Interviewer: What is the starting design, and how does it sit? The target is a bacterial CbrC family protein: MWIYLKYNPNALFLGVIIKEKTSCPVCKKEREYMYEGPFYAEDNVEGICPWCILDGSATKKYDGEFQDVDSCEEVDKQEYIDELIHRTPGYVGWQQEYWLSHCGDFCAIVQYVGWEEIKHFENELAEDIKKICTEYGLTKQGFQNGLKNEGNLQGYLFECIYCGKHRLLVDSN

The starting minibinder is: MAKFTPEDLREALRELQRQLTRELVAAKGRGAVVTRKERAELQKRHAAAFRVLQRALRESEKQ

Here is the predicted structure of the unmutated complex.
Amino acid sequence: MWIYLKYNPNALFLGVIIKEKTSCPVCKKEREYMYEGPFYAEDNVEGICPWCILDGSATKKYDGEFQDVDSCEEVDKQEYIDELIHRTPGYVGWQQEYWLSHCGDFCAIVQYVGWEEIKHFENELAEDIKKICTEYGLTKQGFQNGLKNEGNLQGYLFECIYCGKHRLLVDSN
Amino acid sequence: MAKFTPEDLREALRELQRQLTRELVAAKGRGAVVTRKERAELQKRHAAAFRVLQRALRESEKQ
Repeated sequence: MWIYLKYNPNALFLGVIIKEKTSCPVCKKEREYMYEGPFYAEDNVEGICPWCILDGSATKKYDGEFQDVDSCEEVDKQEYIDELIHRTPGYVGWQQEYWLSHCGDFCAIVQYVGWEEIKHFENELAEDIKKICTEYGLTKQGFQNGLKNEGNLQGYLFECIYCGKHRLLVDSN
Repeated sequence: MAKFTPEDLREALRELQRQLTRELVAAKGRGAVVTRKERAELQKRHAAAFRVLQRALRESEKQ
């Protein structure tokens, strides 16, 4: 994929953008990529291309949002919120999306994860893991055994775009 | 006709999310492997309702 998405650089790997020929409903051009992720709009919209996400034309045309403003951590600038909400493809969670921050800006979502994908980050993620275990009533071993990519307890790995620190979010079905 | 309060609209948004969760659980209970694509399709079906309630909430908070 030929574009850079600040907060979702791996959108093709995550599968929210797929390689499929379609006519974009926004720009009306035949594109080789389309968006398959969440989009909060009153119209039923299919086939938005990644270029119309990045330039903000999709959300302008449909008066829509890719993320909800109440579903993110605090950041230092309103323009970061505008970019996340209007110009960033979402990801697919079991529950409503949530976006983590670090260093005053949103993190980039990197990967859907289970324990096997993040175990080498355990020390870096210790604070997030502690909060998650408290919230879900889990022991550390229960968390490690239960966290599975595509399983009932799903992890979402984020990376600070400034310092590279990893953050972890989870949800369940 | 009675107007919805901001709290009524927040509860409606929470109920919509609980409905999505119930649909995912029901799909899993039928023995189907629920893929991320299938979960994306379920979310898409709820997205319009979410946007309507979200707009109503924002308008209600201005009043």

Designer: All structures and binding effects here are computed predictions, not measurements. The binder's second helix makes most of the contacts. Its Arg51, Arg55 and Arg58 face acidic target loops carrying Glu42, Asp63, Glu65 and Asp68, while its Arg36 reaches target Tyr112 and Glu150. The first helix lies against target Trp94 and Gln95. Each step mutates the template, meaning the best binder so far.

Interviewer: What would you expect from Phe50Tyr + Gln54Lys + Glu59Ala?

Designer: Weaker binding, probably. Tyr50 adds hydrogen bonds to target Asp68 and Gln96, Lys54 trades hydrogen bonds with target Glu65 and Asp68 for salt bridges with Asp68 and Asp70, and position 59 makes no lasting contact. These contacts don't readily explain the decline.

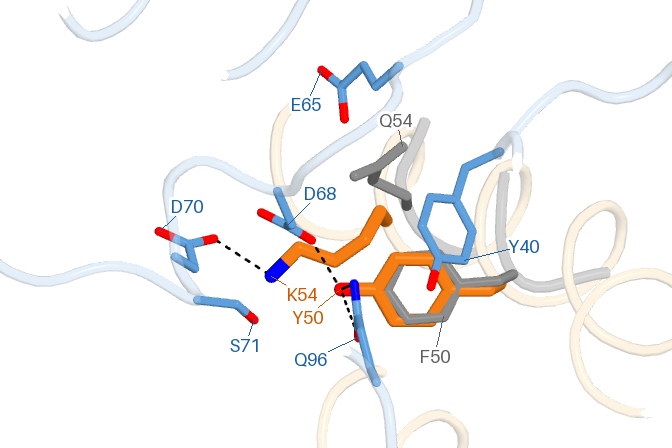
Phe50Tyr + Gln54Lys near target Asp68, Asp70 and Gln96, with old side chains gray, new ones orange and target residues blue. Dashes in these pictures mark polar contacts in a single prediction; the text counts only contacts that most of the models share.

Interviewer: How do you rate Arg36Tyr + Arg51Phe?

Designer: Very harmful, most likely. Both rings pack against the target, but position 36 loses its salt bridge to target Glu150, and position 51 those to Asp63 and Glu65. Packing apparently cannot replace the lost polar contacts.

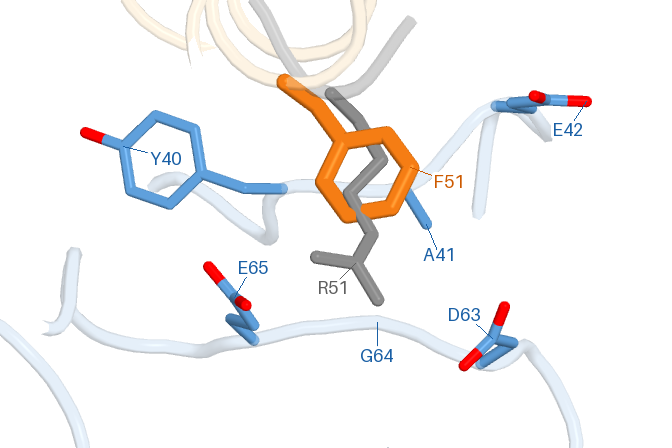
Arg51Phe near target Tyr40, Asp63 and Glu65.

Interviewer: Does Phe50Ile + Arg51Lys + Gln54Asn compromise recognition?

Designer: Yes, predicted recognition suffers. Ile50 touches only target Tyr40, Lys51 loses the salt bridge to target Asp63, and Asn54 gives up the hydrogen bonds to target Glu65 and Asp68. Shorter reach may be the shared problem.

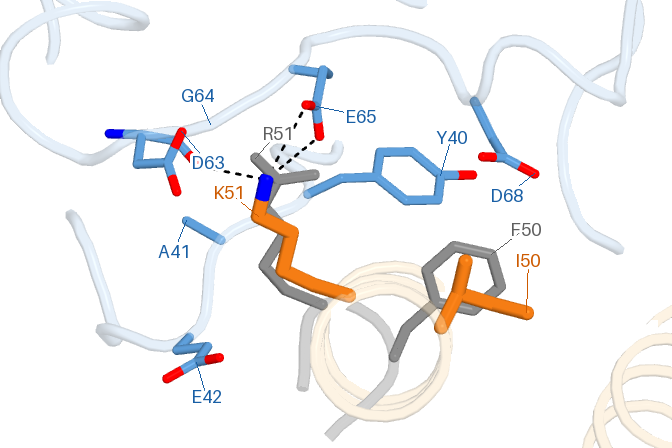
Phe50Ile + Arg51Lys near target Tyr40, Asp63 and Asp68.

Interviewer: What should Lys44Arg do?

Designer: Expect stronger binding, so this becomes the template. Arginine keeps the salt bridge to target Glu46 and adds hydrogen bonds to the backbone of Glu36 and Gly37. Its guanidinium group can serve several acceptors at once, which plausibly helps, though the pose also shifts.

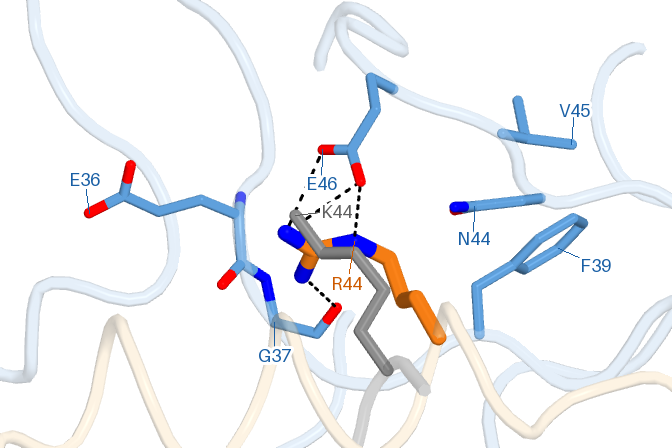
Lys44Arg near target Glu36, Gly37 and Glu46.

Interviewer: Rate Ala32Gly.

Designer: Neutral, most likely, and it is not kept. Neither residue makes lasting target contact from this binder loop.

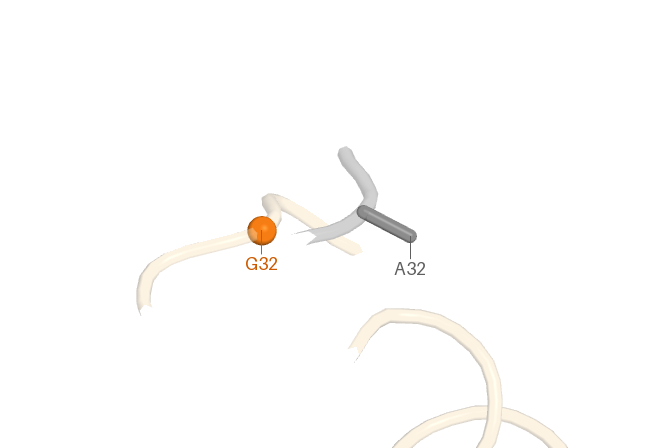
Ala32Gly, with no target residue close enough to draw.

Interviewer: Does Arg44Ser + Gln54Met impair recognition?

Designer: Yes, severely in the prediction, which finds no reliable placement. Serine probably cannot reproduce Arg44's links to target Glu36, Gly37 and Glu46, but replacing Gln54 beside target Tyr40 may also contribute.

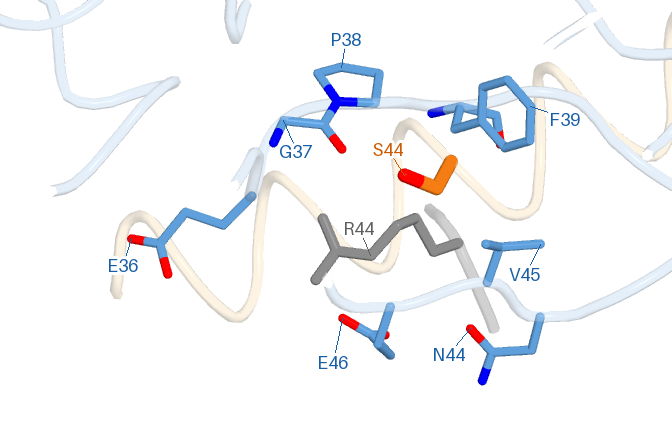
Arg44Ser, laid onto the template's pose, near target Glu36, Gly37 and Glu46.

Interviewer: What would you expect from Gln54Val + Arg58Glu?

Designer: Much weaker binding, likely, with no dependable pose. In the template, Gln54 rests on target Tyr40, and Arg58 pairs with target Glu65 and Asp70. Glutamate would presumably repel those acids, although valine's share is unknown.

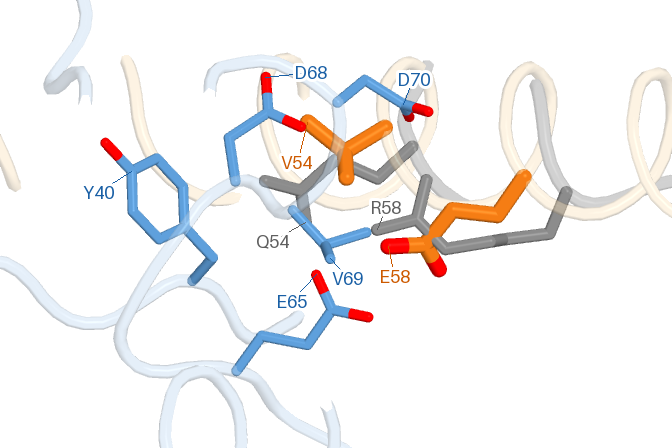
Gln54Val + Arg58Glu, laid onto the template's pose, near target Tyr40, Glu65 and Asp70.

Interviewer: How does Arg39Lys rate?

Designer: Probably neutral, so the template keeps arginine. Lysine still touches target Val92 and hydrogen-bonds to the Gly93 backbone, suggesting either side chain serves.

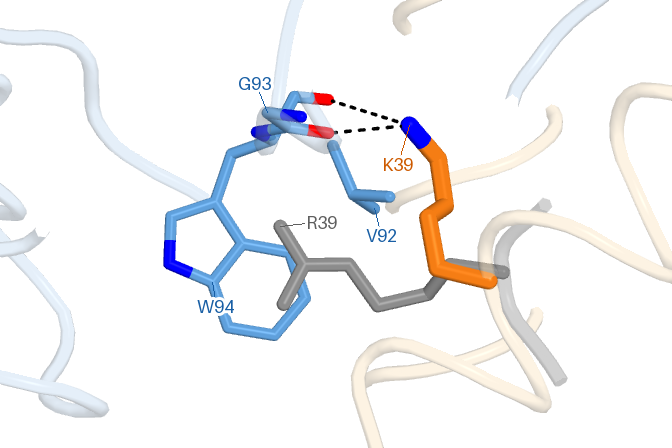
Arg39Lys near target Val92, Gly93 and Trp94.

Interviewer: Does Leu13His + Ala40Arg + Gln54Lys compromise recognition?

Designer: Yes, predicted recognition falls sharply, and the pose becomes uncertain. Leu13 only grazes the target in the template, Gln54 meets target Tyr40, and Ala40 sits against target Gly37. Arginine may be too bulky there, but its effect is not isolated.

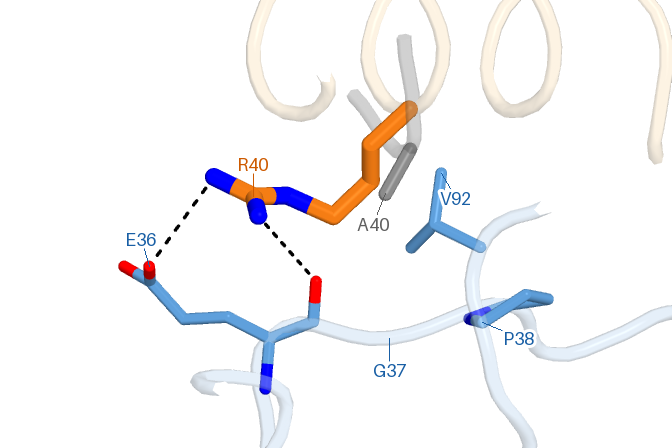
Ala40Arg near target Gly37, Pro38 and Val92.

Interviewer: What should follow from Arg55Lys + Glu61Lys?

Designer: Stronger binding, probably, and both join the template. Lys55 preserves the salt bridges to target Glu42 and Asp63. Glu61 puts a negative charge near target Asp70, whereas Lys61 pairs with it. Turning repulsion into attraction is a plausible reason, though the two mutations are not separated.

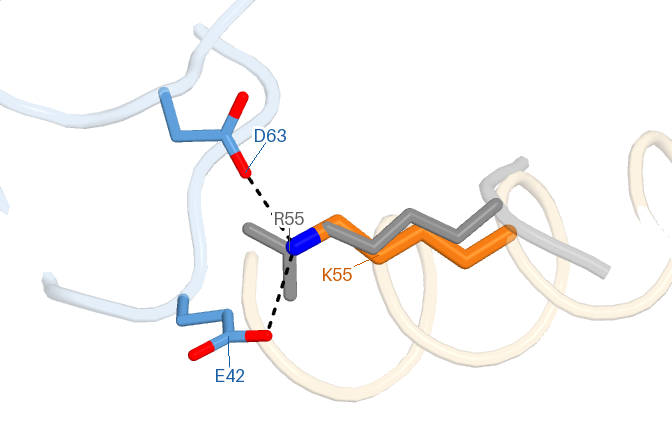
Arg55Lys near target Glu42 and Asp63.

Interviewer: Rate Arg14His + Leu57Glu + Lys61Trp.

Designer: Very harmful, most likely. His14 gains a hydrogen bond to target Gln96, but Glu57 replaces packing against target Asp70 with a like charge, and Trp61 loses the salt bridge to it. The charge match there seems to deteriorate.

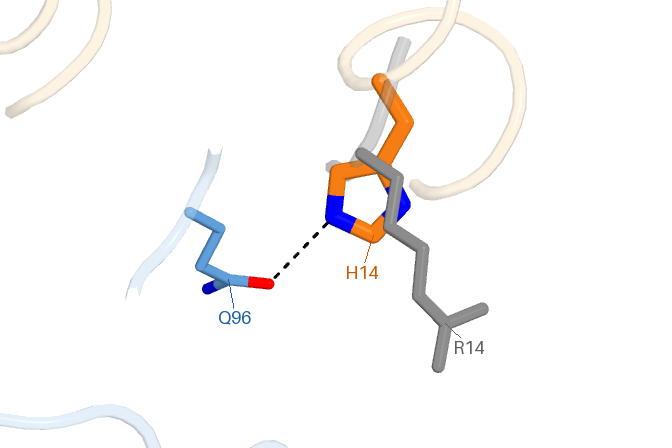
Arg14His near target Gln96.

Interviewer: Does Val25Ala + Leu57Arg hurt recognition?

Designer: Yes, badly, according to the prediction. Arg57 turns packing against target Asp70 into a salt bridge, yet Ala25 loses a light touch on target Trp94 and Asn173, and binder Thr21 lets go of Trp94. Loosening the first helix there may outweigh the new charge pair.

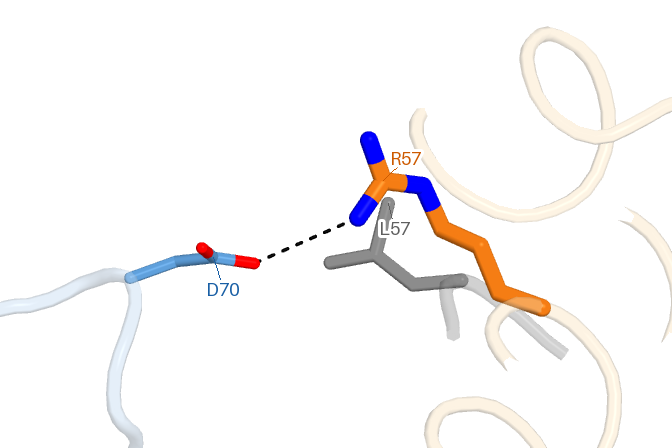
Leu57Arg near target Asp70.

Interviewer: What would you expect from Arg10Lys + Gln54Ile?

Designer: Much weaker binding, likely. Position 10 loses a marginal contact with target Asp70. Ile54 still lies against target Tyr40 and Asp68 but cannot hydrogen-bond to the acid. That may matter, as may lost first-helix contacts with target Trp94 and Gln95.

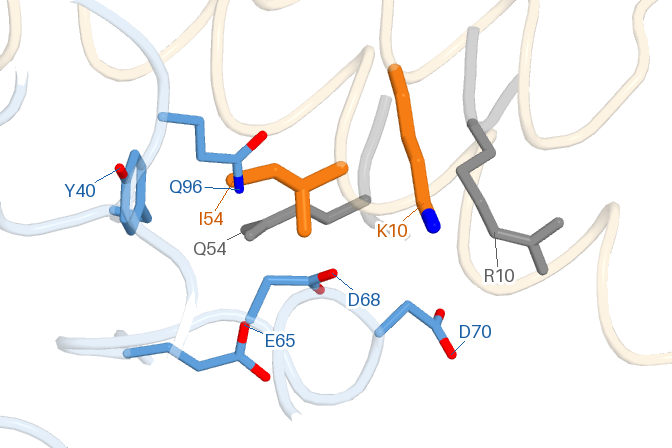
Arg10Lys + Gln54Ile near target Tyr40, Asp68 and Asp70.

Interviewer: How do you rate Arg44Lys + Ala47Pro + Lys55Arg?

Designer: Very harmful, most likely, leaving no trustworthy pose. Replacing Arg44 risks its bonds to the target backbone at Glu36 and Gly37. Still, Lys44 and Arg55 both form salt bridges in the starting design, so I suspect proline distorts the binder helix beside target Phe39 and Ala41.

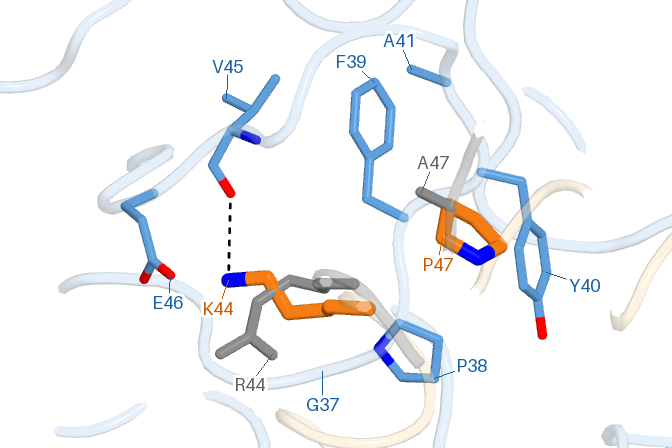
Arg44Lys + Ala47Pro near target Gly37, Phe39, Ala41 and Glu46.

Interviewer: Does Arg36His + Arg39Lys + Gln54Arg compromise recognition?

Designer: No, predicted recognition improves, and all three enter the template. His36 gives up the salt bridge to target Glu150 but bonds to that residue through its own backbone, keeping contact with target Tyr112 and Asn149. Lys39 stays against target Val92 and Trp94. Arg54 replaces a hydrogen bond to target Asp68 with salt bridges to Glu65, Asp68 and Glu97. That suits an acidic patch, though no single mutation can take the credit.

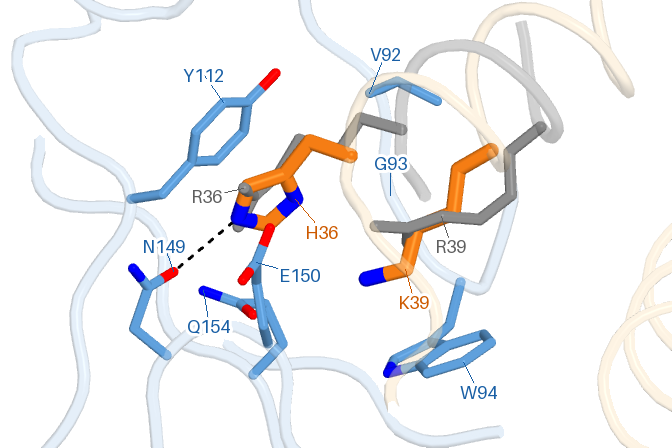
Arg36His + Arg39Lys near target Val92, Trp94, Tyr112 and Glu150.

Interviewer: What should His36Tyr do?

Designer: Expect roughly unchanged binding, so histidine stays. Tyrosine also lies against target Tyr112 and Glu150 and hydrogen-bonds to Asn149, apparently filling the same role.

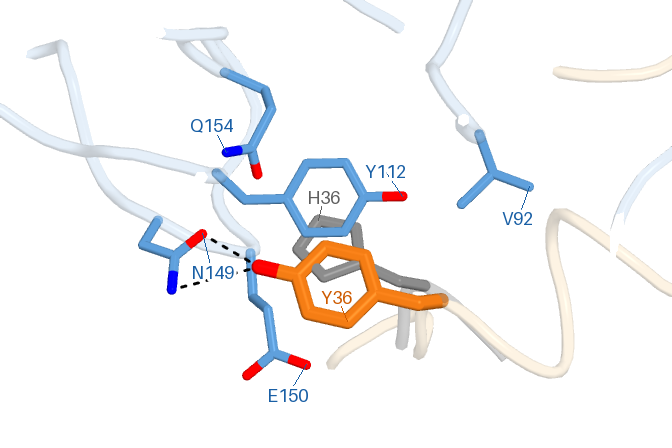
His36Tyr near target Tyr112, Asn149 and Glu150.

Interviewer: Rate His36Lys.

Designer: Very harmful, most likely. Lysine touches target Val92 and Tyr112 but loses Asn149, Glu150 and Gln154. A flat group that hydrogen-bonds here, as arginine, histidine and tyrosine can, seems to matter more than positive charge.

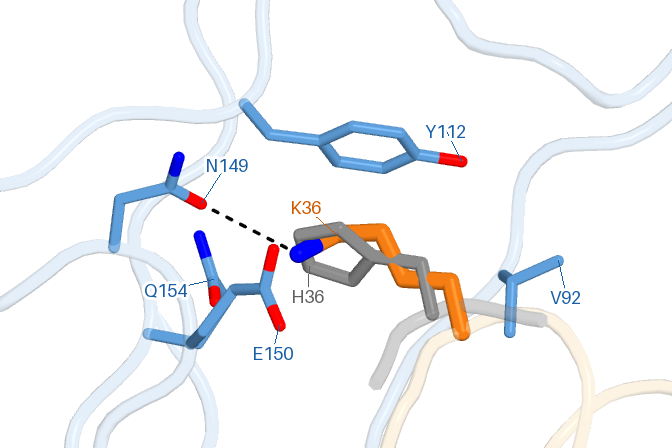
His36Lys near target Val92, Tyr112, Asn149 and Glu150.

Interviewer: Does Arg30Pro + Arg51Gly impair recognition?

Designer: Yes, the predicted loss is large, and the pose shifts. Position 30 has no lasting target contact either way. Gly51 loses the salt bridges to target Asp63 and Glu65 and only brushes Tyr40 and Ala41. Those losses probably matter, though either mutation could also disturb the binder's backbone.

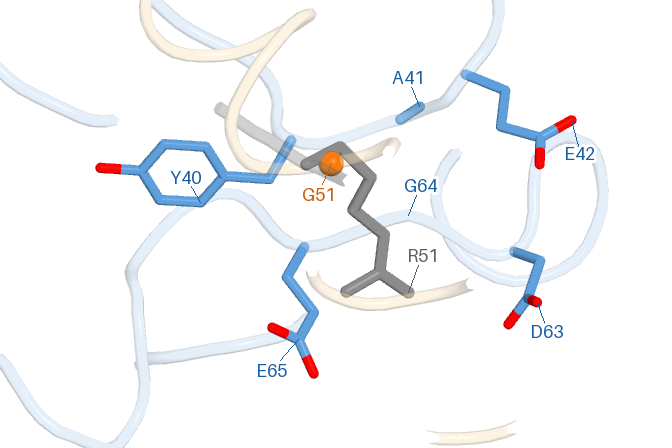
Arg51Gly near target Tyr40, Ala41, Asp63 and Glu65.

Interviewer: Which design comes out best?

Designer: The one carrying Arg36His + Arg39Lys + Lys44Arg + Gln54Arg + Arg55Lys + Glu61Lys. It has a confidently modelled interface and is predicted to bind far better than the start: MAKFTPEDLREALRELQRQLTRELVAAKGRGAVVTHKEKAELQRRHAAAFRVLRKALRESKKQ

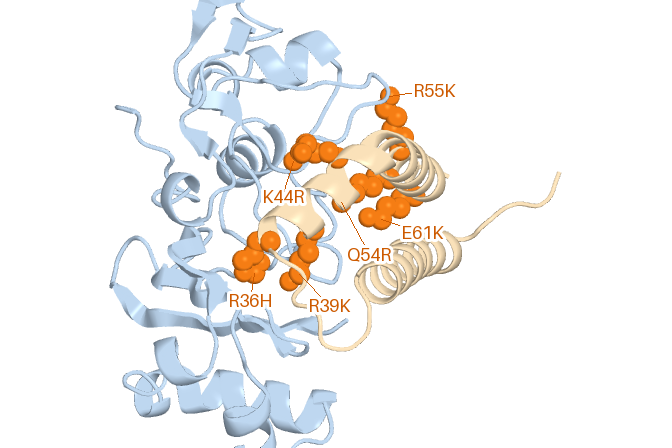
The final complex, with the target pale blue, the binder pale orange and side chains that differ from the start as orange spheres.

Interviewer: What does this target want from a binder?

Designer: The predictions favor positive side chains along the second helix, facing the acidic loops: arginine at 44, 51, 54 and 58, and lysine at 55 and 61. Among these, only Arg44's benefit is isolated. They also favor a flat, hydrogen-bonding residue such as histidine or tyrosine at 36, accept lysine or arginine at 39, and appear to reward keeping binder Thr21 and Val25 against target Trp94.

They disfavor lysine at 36. Judging from combined mutations, they also disfavor acids at 57 or 58, bulk at 40, proline at 47, nonpolar residues at 54 and the loss of Arg51.